# Shaping a minibinder against a short-chain dehydrogenase

This site on a short-chain dehydrogenase from Ditrysia posed a problem of mixed chemistry. Aromatic and aliphatic side chains lay close to charged ones, so a binder had to cover a greasy surface while accommodating the acidic and basic groups around it. The starting design was a helical minibinder of 70 residues.

Target sequence: MFSSVKCESKARMDGKTVIITGGSAGVGFEAAKDLADKGARVIIASRNETKLRKAREEIIKATGNTNVAYKQLDLSSLKSVRNFANQINTEGRVDVLINNAGAIALPDAVTTDSLNLTMQINFYGAFLLTFLLLPRLKASSPSRIINGSAAAMYLGEIDFDHWNDVGRYSIVTSLANSKLAMVLFNAELSRRLEGSGVTANTYDPFVVKDTDILTNLPGFIKEISRFFVNIIGQEKEDAGRQISYLASAPEMVNISNQHYKFCEKFLRHWSVSDTGLTRRVWEESKRLVKISAEEDWES

Starting binder sequence: MSREYLEALLEIAKQNSDYGIYLFIKLVEEADEEEIDEIMEKFRDVMPDVLDEEEMERLRRIARRYVRRR

Modelled complex:
């Protein structure tokens, strides 16, 4: 059932530049390694510089591709996102942006940017990063944006008066809201990118063994999660190849506004067709991350 | 959560076992001890080929322990 035979691509990525958030561990690391093996220049991005250096060394050793770089990125800080985007301006092209970073059971708190921490790490940070990199992605077209979601999104809702509240949402609902926001963002992004040669799709990595995702879970939720990971979890290498397929496969070049699971189109959340909602997610997110006039390529 | 909305979510879970995990957690977090058996029966119907009877019983024990402790 979960074989990735159709999920594998033999296409080379020579001359292509790929950015992967959450690329120093888990599924993101495995995707980075697979893309480097295909010849891409791979830039892995995450908060922990020690893990980034180790991950880079491991990818180079495993693939023989020395064109692997890392850059520090803390999605809980919009300043860090802006600094990262400025560093990317020195790259000649960006062919693929993979917004893979995500977390569950983060503290129920606001960031220094006055945004809900879970929403910021799982959504607002990726929104800002993507927004700032869109001119480069367009200049590199055909290019691809690949946005991580999760099956929890079907339990989510977007309440613009409350989506940054603390003390309001359970751990599961908080994750669900953030991953729904990613899917709604992807739908609006895809619509705004029509004709540009830049595509945007979401994916669900399913349940994956041996990742850090369970680390912060409290007792009951961790016990349930561990129980299911042991029974139905896929190998992180397989999940990584699924992301690499979306990034590299030639058949993906003109596909946009779709949701993927095991490299197949999968049920999108029903609200992605509500263009009023998706437009408002975009507009409210621009306001909340404080896009300046200088940054706003839409004006 | 209305019963009609729950039935729609359960239908999604039949085709999507990782979604079923999140739904299970959410249902148990909101449940009384008396509701656990009903949740387990709905979950059995949703994921019949994923969990055997021993695993279902282990899952039931985890859920009951949580509800009793909170």
């Amino acid at each position: 059932m979960f074989s990735s035979v159709k999920c594998e691509s033999k296409a080379r990525m020579d001359g292509k530049t790929v950015i992967i958030t959450g690329g120093s561990a888990g599924v993101g690391f495995e995707a980075a390694k697979d893309l480097a093996d295909k010849g891409a220049r791979v830039i892995i991005a995450s908060r922990n510089e020690t893990k980034l250096r180790k991950a880079r060394e491991e990818i180079i050793k495993a693939t023989g591709n020395t064109n692997v770089a890392y850059k520090q990125l803390d999605l809980s800080s919009l300043k860090s996102v802006r600094n990262f985007a400025n560093q990317i301006n020195t790259e000649g092209r960006v062919d693929v942006l993979i917004n893979n970073a995500g977390a569950i059971a983060l503290p129920d708190a606001v960031t220094t940017d006055s945004l809900n921490l879970t929403m910021q790490i799982n959504f607002y940070g990726a929104f800002l990063l993507t927004f700032l990199l869109l001119p480069r992605l367009k200049a590199s077209s055909p290019s691809r944006i690949i946005n991580g979601s999760a099956a929890a999104m079907y339990l989510g809702e977007i309440d613009f008066d409350h989506w940054n509240d603390v003390g309001r949402y359970s751990i599961v609902t908080s994750l669900a809201n953030s991953k729904l926001a990613m899917v709604l963002f992807n739908a609006e992004l895809s619509r705004r990118l029509e004709g540009s040669g830049v595509t945007a799709n979401t994916y669900d990595p399913f349940v994956v063994k041996d990742t850090d995702i369970l680390t912060n879970l409290p007792g009951f939720i961790k016990e349930i999660s561990r129980f299911f990971v042991n029974i139905i979890g896929q190998e992180k290498e397989d999940a990584g190849r699924q992301i690499s397929y979306l990034a590299s496969a030639p058949e993906m070049v003109n596909i946009s506004n779709q949701h993927y699971k095991f490299c197949e189109k999968f049920l999108r959340h029903w609200s992605v067709s509500d263009t009023g909602l998706t437009r408002r997610v975009w507009e409210e997110s621009k306001r909340l991350v404080k896009i300046s006039a200088e940054e706003d390529w839409e004006s | 959560m209305s019963r009609e909305y729950l039935e729609a979510l359960l239908e999604i879970a039949k085709q999507n076992s990782d979604y079923g995990i999140y739904l299970f957690i959410k249902l148990v977090e909101e449940a009384d001890e008396e509701e656990i058996d009903e949740i387990m029966e709905k979950f059995r119907d949703v994921m019949p080929d994923v969990l055997d009877e021993e695993e279902m019983e282990r899952l039931r024990r985890i859920a009951r322990r949580y509800v009793r402790r909170r």

All structures and binding outcomes described here were computed, not measured. Each variant was made from the running best and compared with it, and every change was in the binder.

## Helix 2 and its neighbours

The first variant was Asp18Thr/Ile25Lys. Binder Asp18 had formed a salt bridge with target Lys261, beside Phe206 and Asp204, while Ile25 had rested against target Val172, Ile221 and Ile224. The predicted outcome for engagement of the target was a large loss, and the binder could not be placed reliably. Burying a lysine among hydrocarbon side chains and removing a salt bridge were both plausible causes.

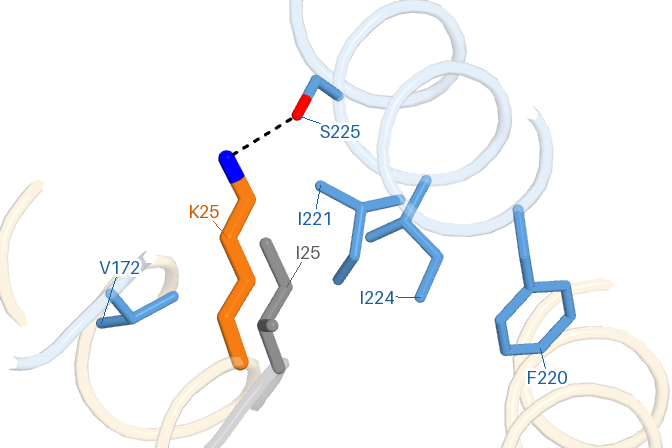
Ile25Lys beside target Val172, Ile221 and Ile224, with the old side chain gray, the new one orange and target residues blue. These views use one predicted model apiece and draw its polar contacts as dashes; only those that persist from model to model count as bonds in the text.

Leu23Ala shortened a side chain that had only grazed target Leu155. Of the two, the running best and the variant, neither was predicted to be the better binder, so leucine stayed. Alanine made the same marginal contact, suggesting that the extra bulk contributed little to the interface.

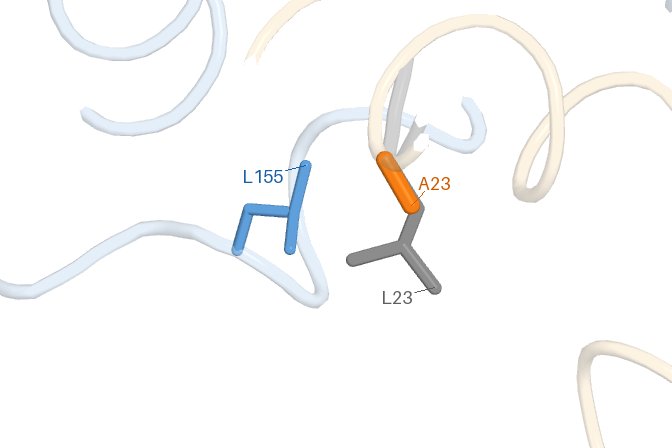
Leu23Ala beside target Leu155.

Ile12Leu/Ile21Tyr/Phe24Trp/Leu51Phe altered four hydrophobic positions. On the target, binder Ile12 had touched Tyr154, Ile21 had touched Phe228, Phe24 had met Ile224, and Leu51 had lain against Phe227 and Phe228. The combination was predicted to strongly disfavor complex formation, and no dependable binding mode emerged. Three larger aromatic side chains may have overcrowded the interface, though none was tested alone.

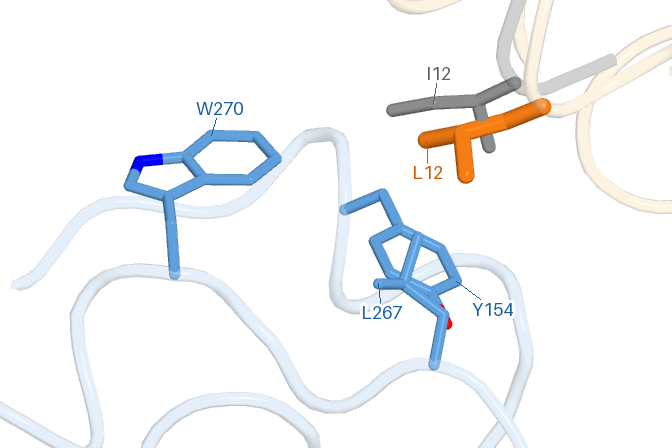
Ile12Leu, with the variant laid onto the earlier design's pose, near target Tyr154, Leu267 and Trp270.

Tyr19Leu replaced a ring that had nestled against target Ala151, Tyr154 and Leu155. The computed outcome was a large loss, leaving the binder's position uncertain. Because this change came alone, it implicated the tyrosine directly. Leucine is hydrophobic too, but probably lacked the reach and flat face that this patch needed.

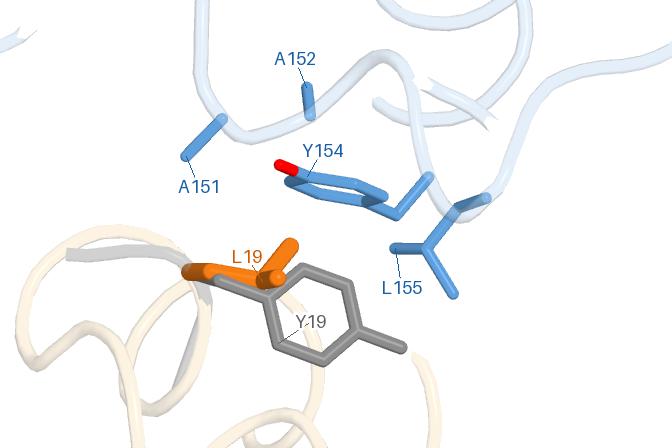
Tyr19Leu, with the variant superimposed on the earlier design's pose, near target Ala151, Tyr154 and Leu155.

## Helix 1 and the hydrophobic centre

Tyr5Arg changed a helix 1 residue that had brushed target Tyr154 and Trp270. The better predicted binder was the variant, which became the running best. Arg5 lightly touched the target from Tyr154 to Glu157, and binder Leu9 gained contact with target Leu155. A positive charge near the acidic Glu157 may have supplied the advantage.

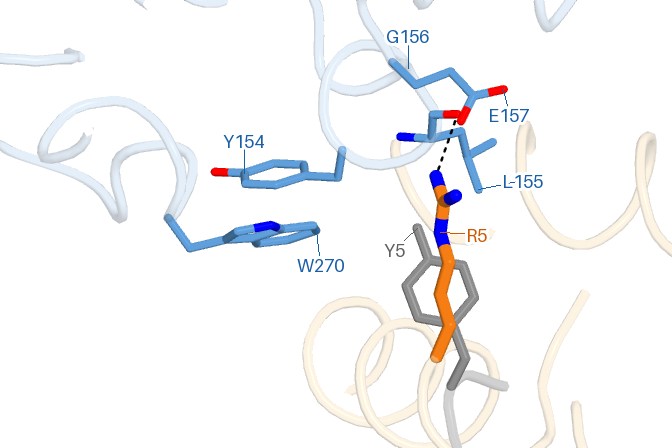
Tyr5Arg near target Tyr154, Leu155, Glu157 and Trp270.

Leu9Val/Gln15Arg/Lys26Pro/Val28Thr came next. Binder Leu9 and Lys26 had both leaned on target Leu155, and Lys26 had hydrogen-bonded to target Thr173. Gln15 had skimmed target Phe266, and Val28 had met target Phe220. These changes were predicted to strongly disfavor complex formation, with no trustworthy placement of the binder. Proline was a natural suspect, since it interrupts backbone hydrogen bonding within a helix, but the other changes could have contributed.

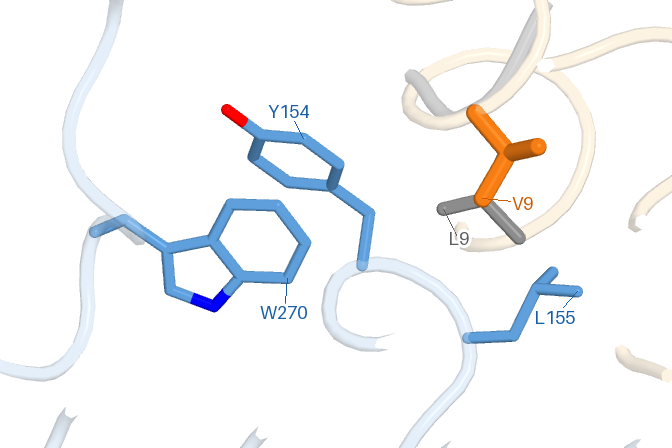
Leu9Val near target Tyr154, Leu155 and Trp270.

Ile21Val trimmed one carbon from a residue lying against target Phe228. The predicted outcome for engagement was essentially no change, and isoleucine was retained. Valine still reached Phe228, which probably explained the tolerance.

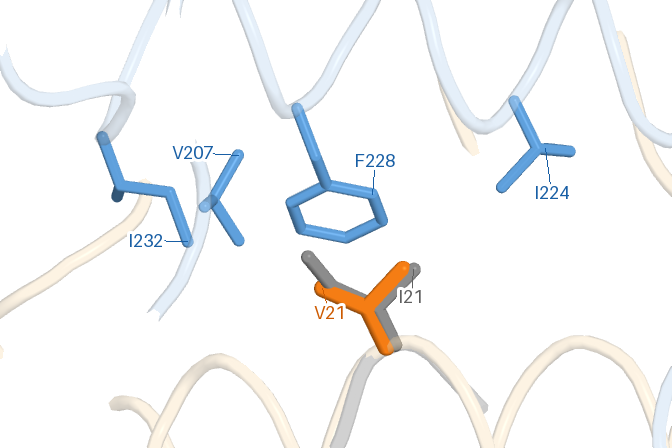
Ile21Val among target Val207, Ile224, Phe228 and Ile232.

## Helix 4 and the adjoining contacts

Glu55His/Ile62Met altered helix 4. In the running best, Glu55 had touched target Ile231, and Ile62 had touched target Phe220, Glu223 and Ile224. Of the two designs, the variant was predicted to bind better, and both changes were carried forward.

Both new side chains reached target Phe227. His55 kept the Ile231 contact, while Met62 kept Glu223 and Ile224 but left Phe220. Fuller coverage of the Phe227 ring may have outweighed losses elsewhere, including the hydrogen bond from binder Lys26 to target Thr173.

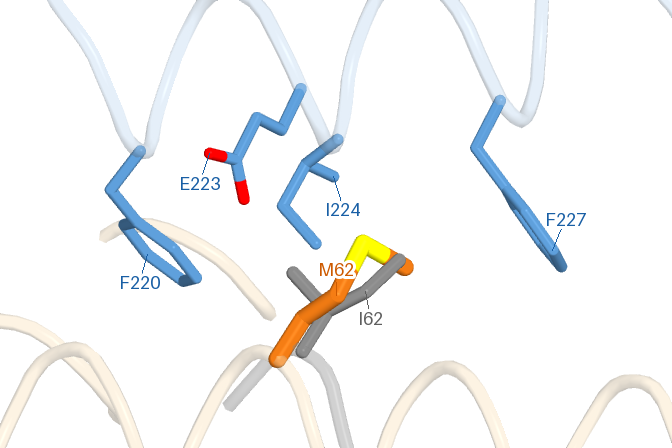
Ile62Met beside target Phe220, Glu223, Ile224 and Phe227.

Ile12Met/Ile25Asn replaced two isoleucines, the first against target Tyr154 and Trp270, the second against target Val172, Ile221 and Ile224. The pair was predicted to strongly disfavor complex formation. Met12 held Tyr154 and traded Trp270 for target Leu267, whereas Asn25 lost Ile224. As with the earlier lysine, a polar group at position 25 may have shed water without finding a partner, although neither change was isolated.

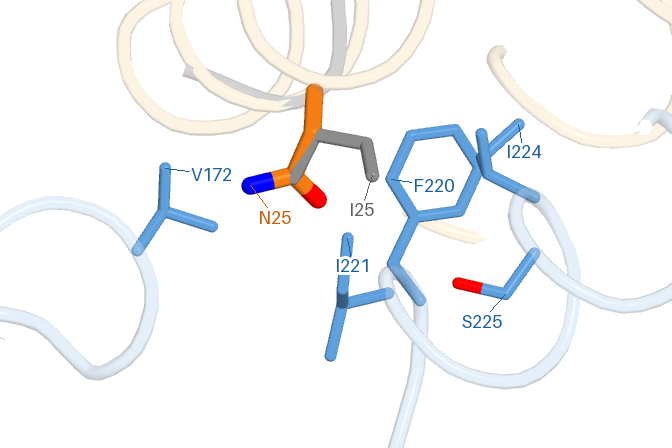
Ile25Asn among target Val172, Ile221 and Ile224.

Arg5Tyr/Ile12Lys/Arg58Glu/Arg65Leu redistributed charge. Binder Arg5 by now had a salt bridge to target Glu157, and Arg65 had one to target Glu223. Ile12 had contacted target Tyr154 and Trp270, and Arg58 had lain on target Phe227. The predicted outcome was a loss.

Tyr5 hydrogen-bonded to the backbone of target Tyr154, Lys12 kept only Tyr154, Glu58 stayed on Phe227, and Leu65 made no lasting contact. The disappearance of both salt bridges offered a likely explanation.

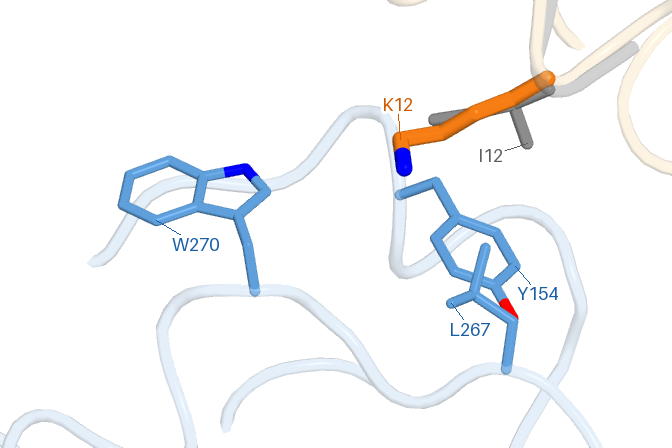
Ile12Lys near target Tyr154, Leu267 and Trp270.

## The turn into helix 2 and the target's aromatic rings

Asn16Asp/Ser17Pro changed the entrance to helix 2. Asn16 had hydrogen-bonded to target Lys261 and touched Phe266, while Ser17 had just reached target Phe206 and Ile232. The better predicted binder was the variant, and it became the running best.

Asp16 formed a salt bridge with Lys261 and kept Phe266, despite sitting near the like-charged target Asp204. Pro17 met target Phe2. Either the charge pair or the proline could have helped, since proline is often well suited to the first turn of a helix.

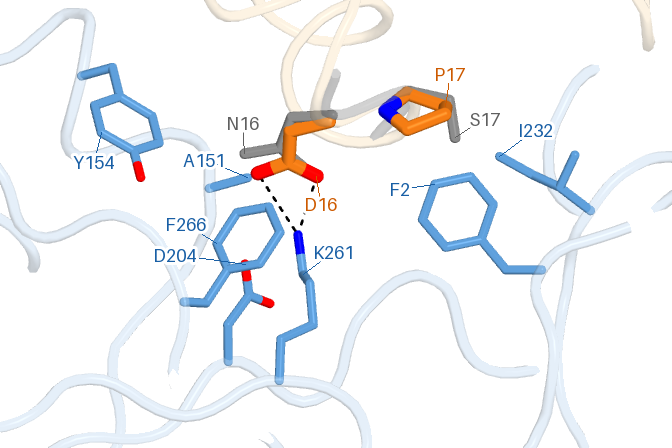
Asn16Asp/Ser17Pro near target Phe2, Asp204, Lys261 and Phe266.

Ala8Arg lengthened a helix 1 residue that had made no persistent contact with the target. The change was predicted to leave complex formation about the same and was not kept. Arg8 reached target Trp270, but this added contact may only have repaid the cost of ordering a flexible side chain.

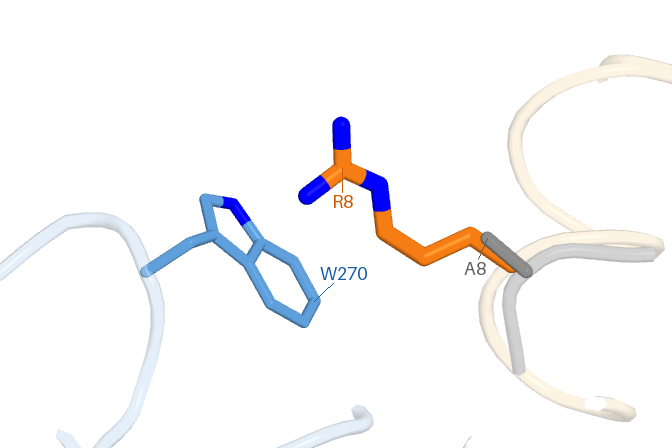
Ala8Arg beside target Trp270.

Leu59Trp enlarged a helix 4 residue seated against target Phe227 and Phe228. The computed outcome for engagement was a large loss. Tryptophan touched both rings and added target Ile224, but its binder neighbours suffered: His55 lost target Ile231, Arg58 lost Phe227, and Met62 lost Ile224. The bulky indole probably disturbed the seating of the helix.

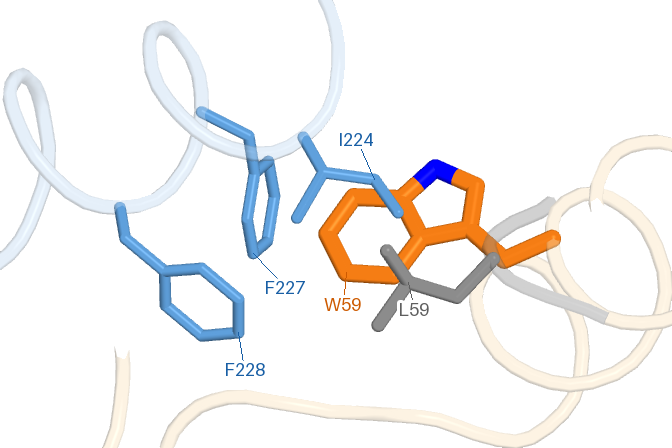
Leu59Trp, with the old binder laid onto the new pose, beside target Ile224, Phe227 and Phe228.

Arg58Thr shortened the adjacent residue, which had also rested on target Phe227. Neither design was clearly the better predicted binder, so arginine remained. Threonine still touched the ring, as glutamate had earlier, suggesting that this contact did not depend on a positive charge.

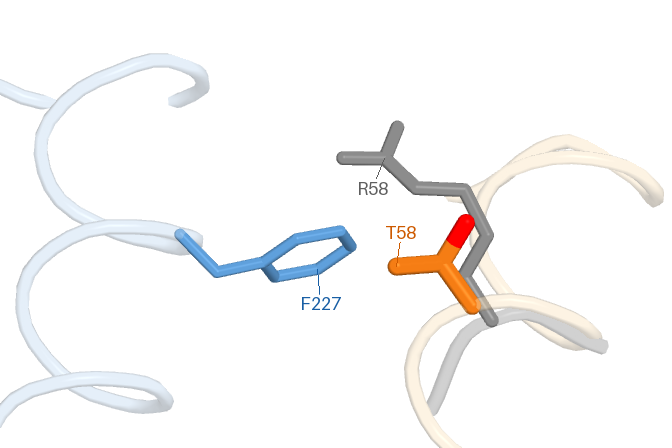
Arg58Thr beside target Phe227.

Asp16Gly removed the side chain that had paired with target Lys261 and touched Phe266. It was predicted to disfavor complex formation. Glycine made no stable contact, and new contacts from binder Pro17 to target Phe206 and Ile232 did not compensate. This supported a role for the aspartate's interactions, though a more flexible loop could also have been costly.

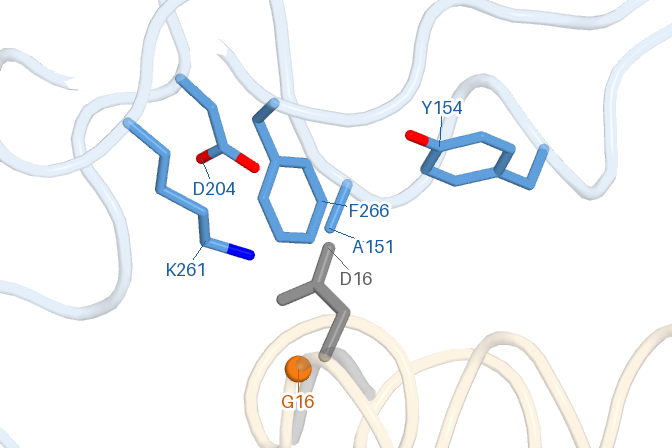
Asp16Gly near target Asp204, Lys261 and Phe266.

Gln15Ile/Ile21Met/Asp45Glu/Asp49Asn combined changes in and outside the interface. Gln15 had grazed target Phe2 and Phe266, Ile21 had touched target Phe228, and neither aspartate had engaged the target consistently. Of the two designs, the variant was the better predicted binder, and all four changes were kept.

Ile15 settled against Phe266, and Met21 reached target Ser225 as well as Phe228. Improved packing at these positions was a plausible reason. Binder Glu45 and Asn49 still had no steady partners on the target, so contacts could not explain any part they played.

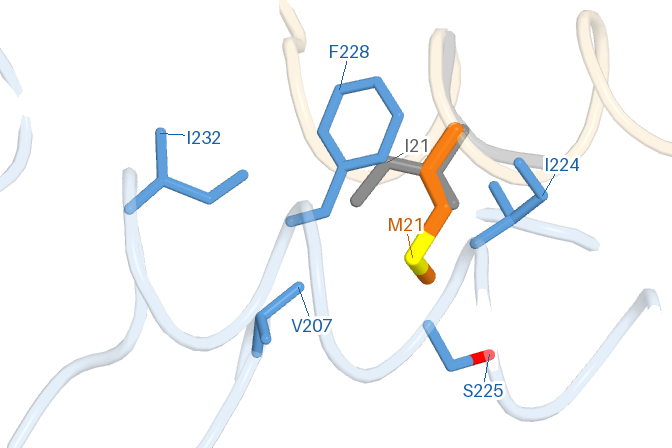
Ile21Met among target Val207, Ser225, Phe228 and Ile232.

Met21His/Tyr22Val changed neighbours on helix 2. Met21 had contacted target Ser225 and Phe228, and Tyr22 had spanned target Ala151, Ala152, Val172 and Leu175. The better predicted binder was the running best. His21 retained only Phe228, Val22 retained only Ala152, and binder Asp18 lost its salt bridge to target Lys261. Valine probably left the tyrosine's space underfilled, though the more polar histidine may have shared the blame.

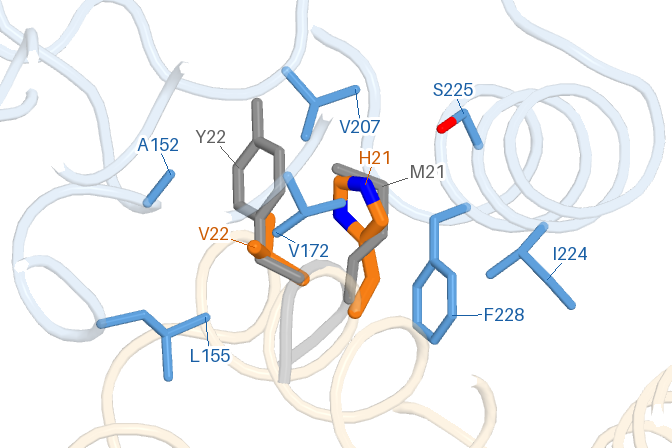
Met21His/Tyr22Val near target Ala152, Val172, Ser225 and Phe228.

## The whole interface

The best design overall carried Tyr5Arg/Gln15Ile/Asn16Asp/Ser17Pro/Ile21Met/Asp45Glu/Asp49Asn/Glu55His/Ile62Met. It was predicted to bind far better than the starting design, and its interface was modelled with confidence.

Final binder sequence: MSRERLEALLEIAKIDPDYGMYLFIKLVEEADEEEIDEIMEKFREVMPNVLDEEHMERLRRMARRYVRRR

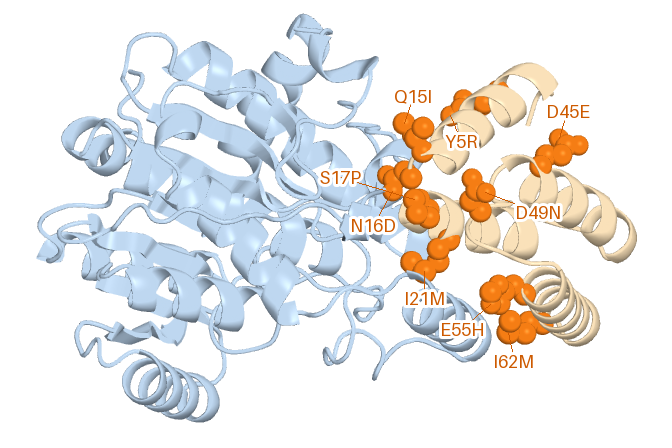
The final complex, with the target pale blue, the binder pale orange and side chains that differ from the start as orange spheres.

The predictions favored a closely fitted hydrophobic centre on helix 2. Binder Tyr19 and Tyr22 laid rings over the target patch around Ala151, with the clearest evidence for Tyr19, and nonpolar Ile25 met target Val172, Ile221 and Ile224. Target Phe227 and Phe228 were best covered by moderately sized side chains, namely binder Met21, Leu51, His55, Leu59 and Met62.

Around that centre, the predictions favored complementary charges: binder Asp16 and Asp18 by target Lys261, Arg65 by target Glu223, and Arg5 toward target Glu157, though that last pairing was not a steady contact in the final model. Binder Ile15 and Pro17 added nonpolar contact at the turn, while positions 8, 23 and 58 tolerated the single changes tried.

The predictions argued against leucine at binder position 19, tryptophan at 59 and glycine at 16. Less directly, through combined changes, they also argued against polar residues at 25, a small residue at 22, proline in the middle of helix 2, several enlarged aromatics at once and the removal of salt bridges.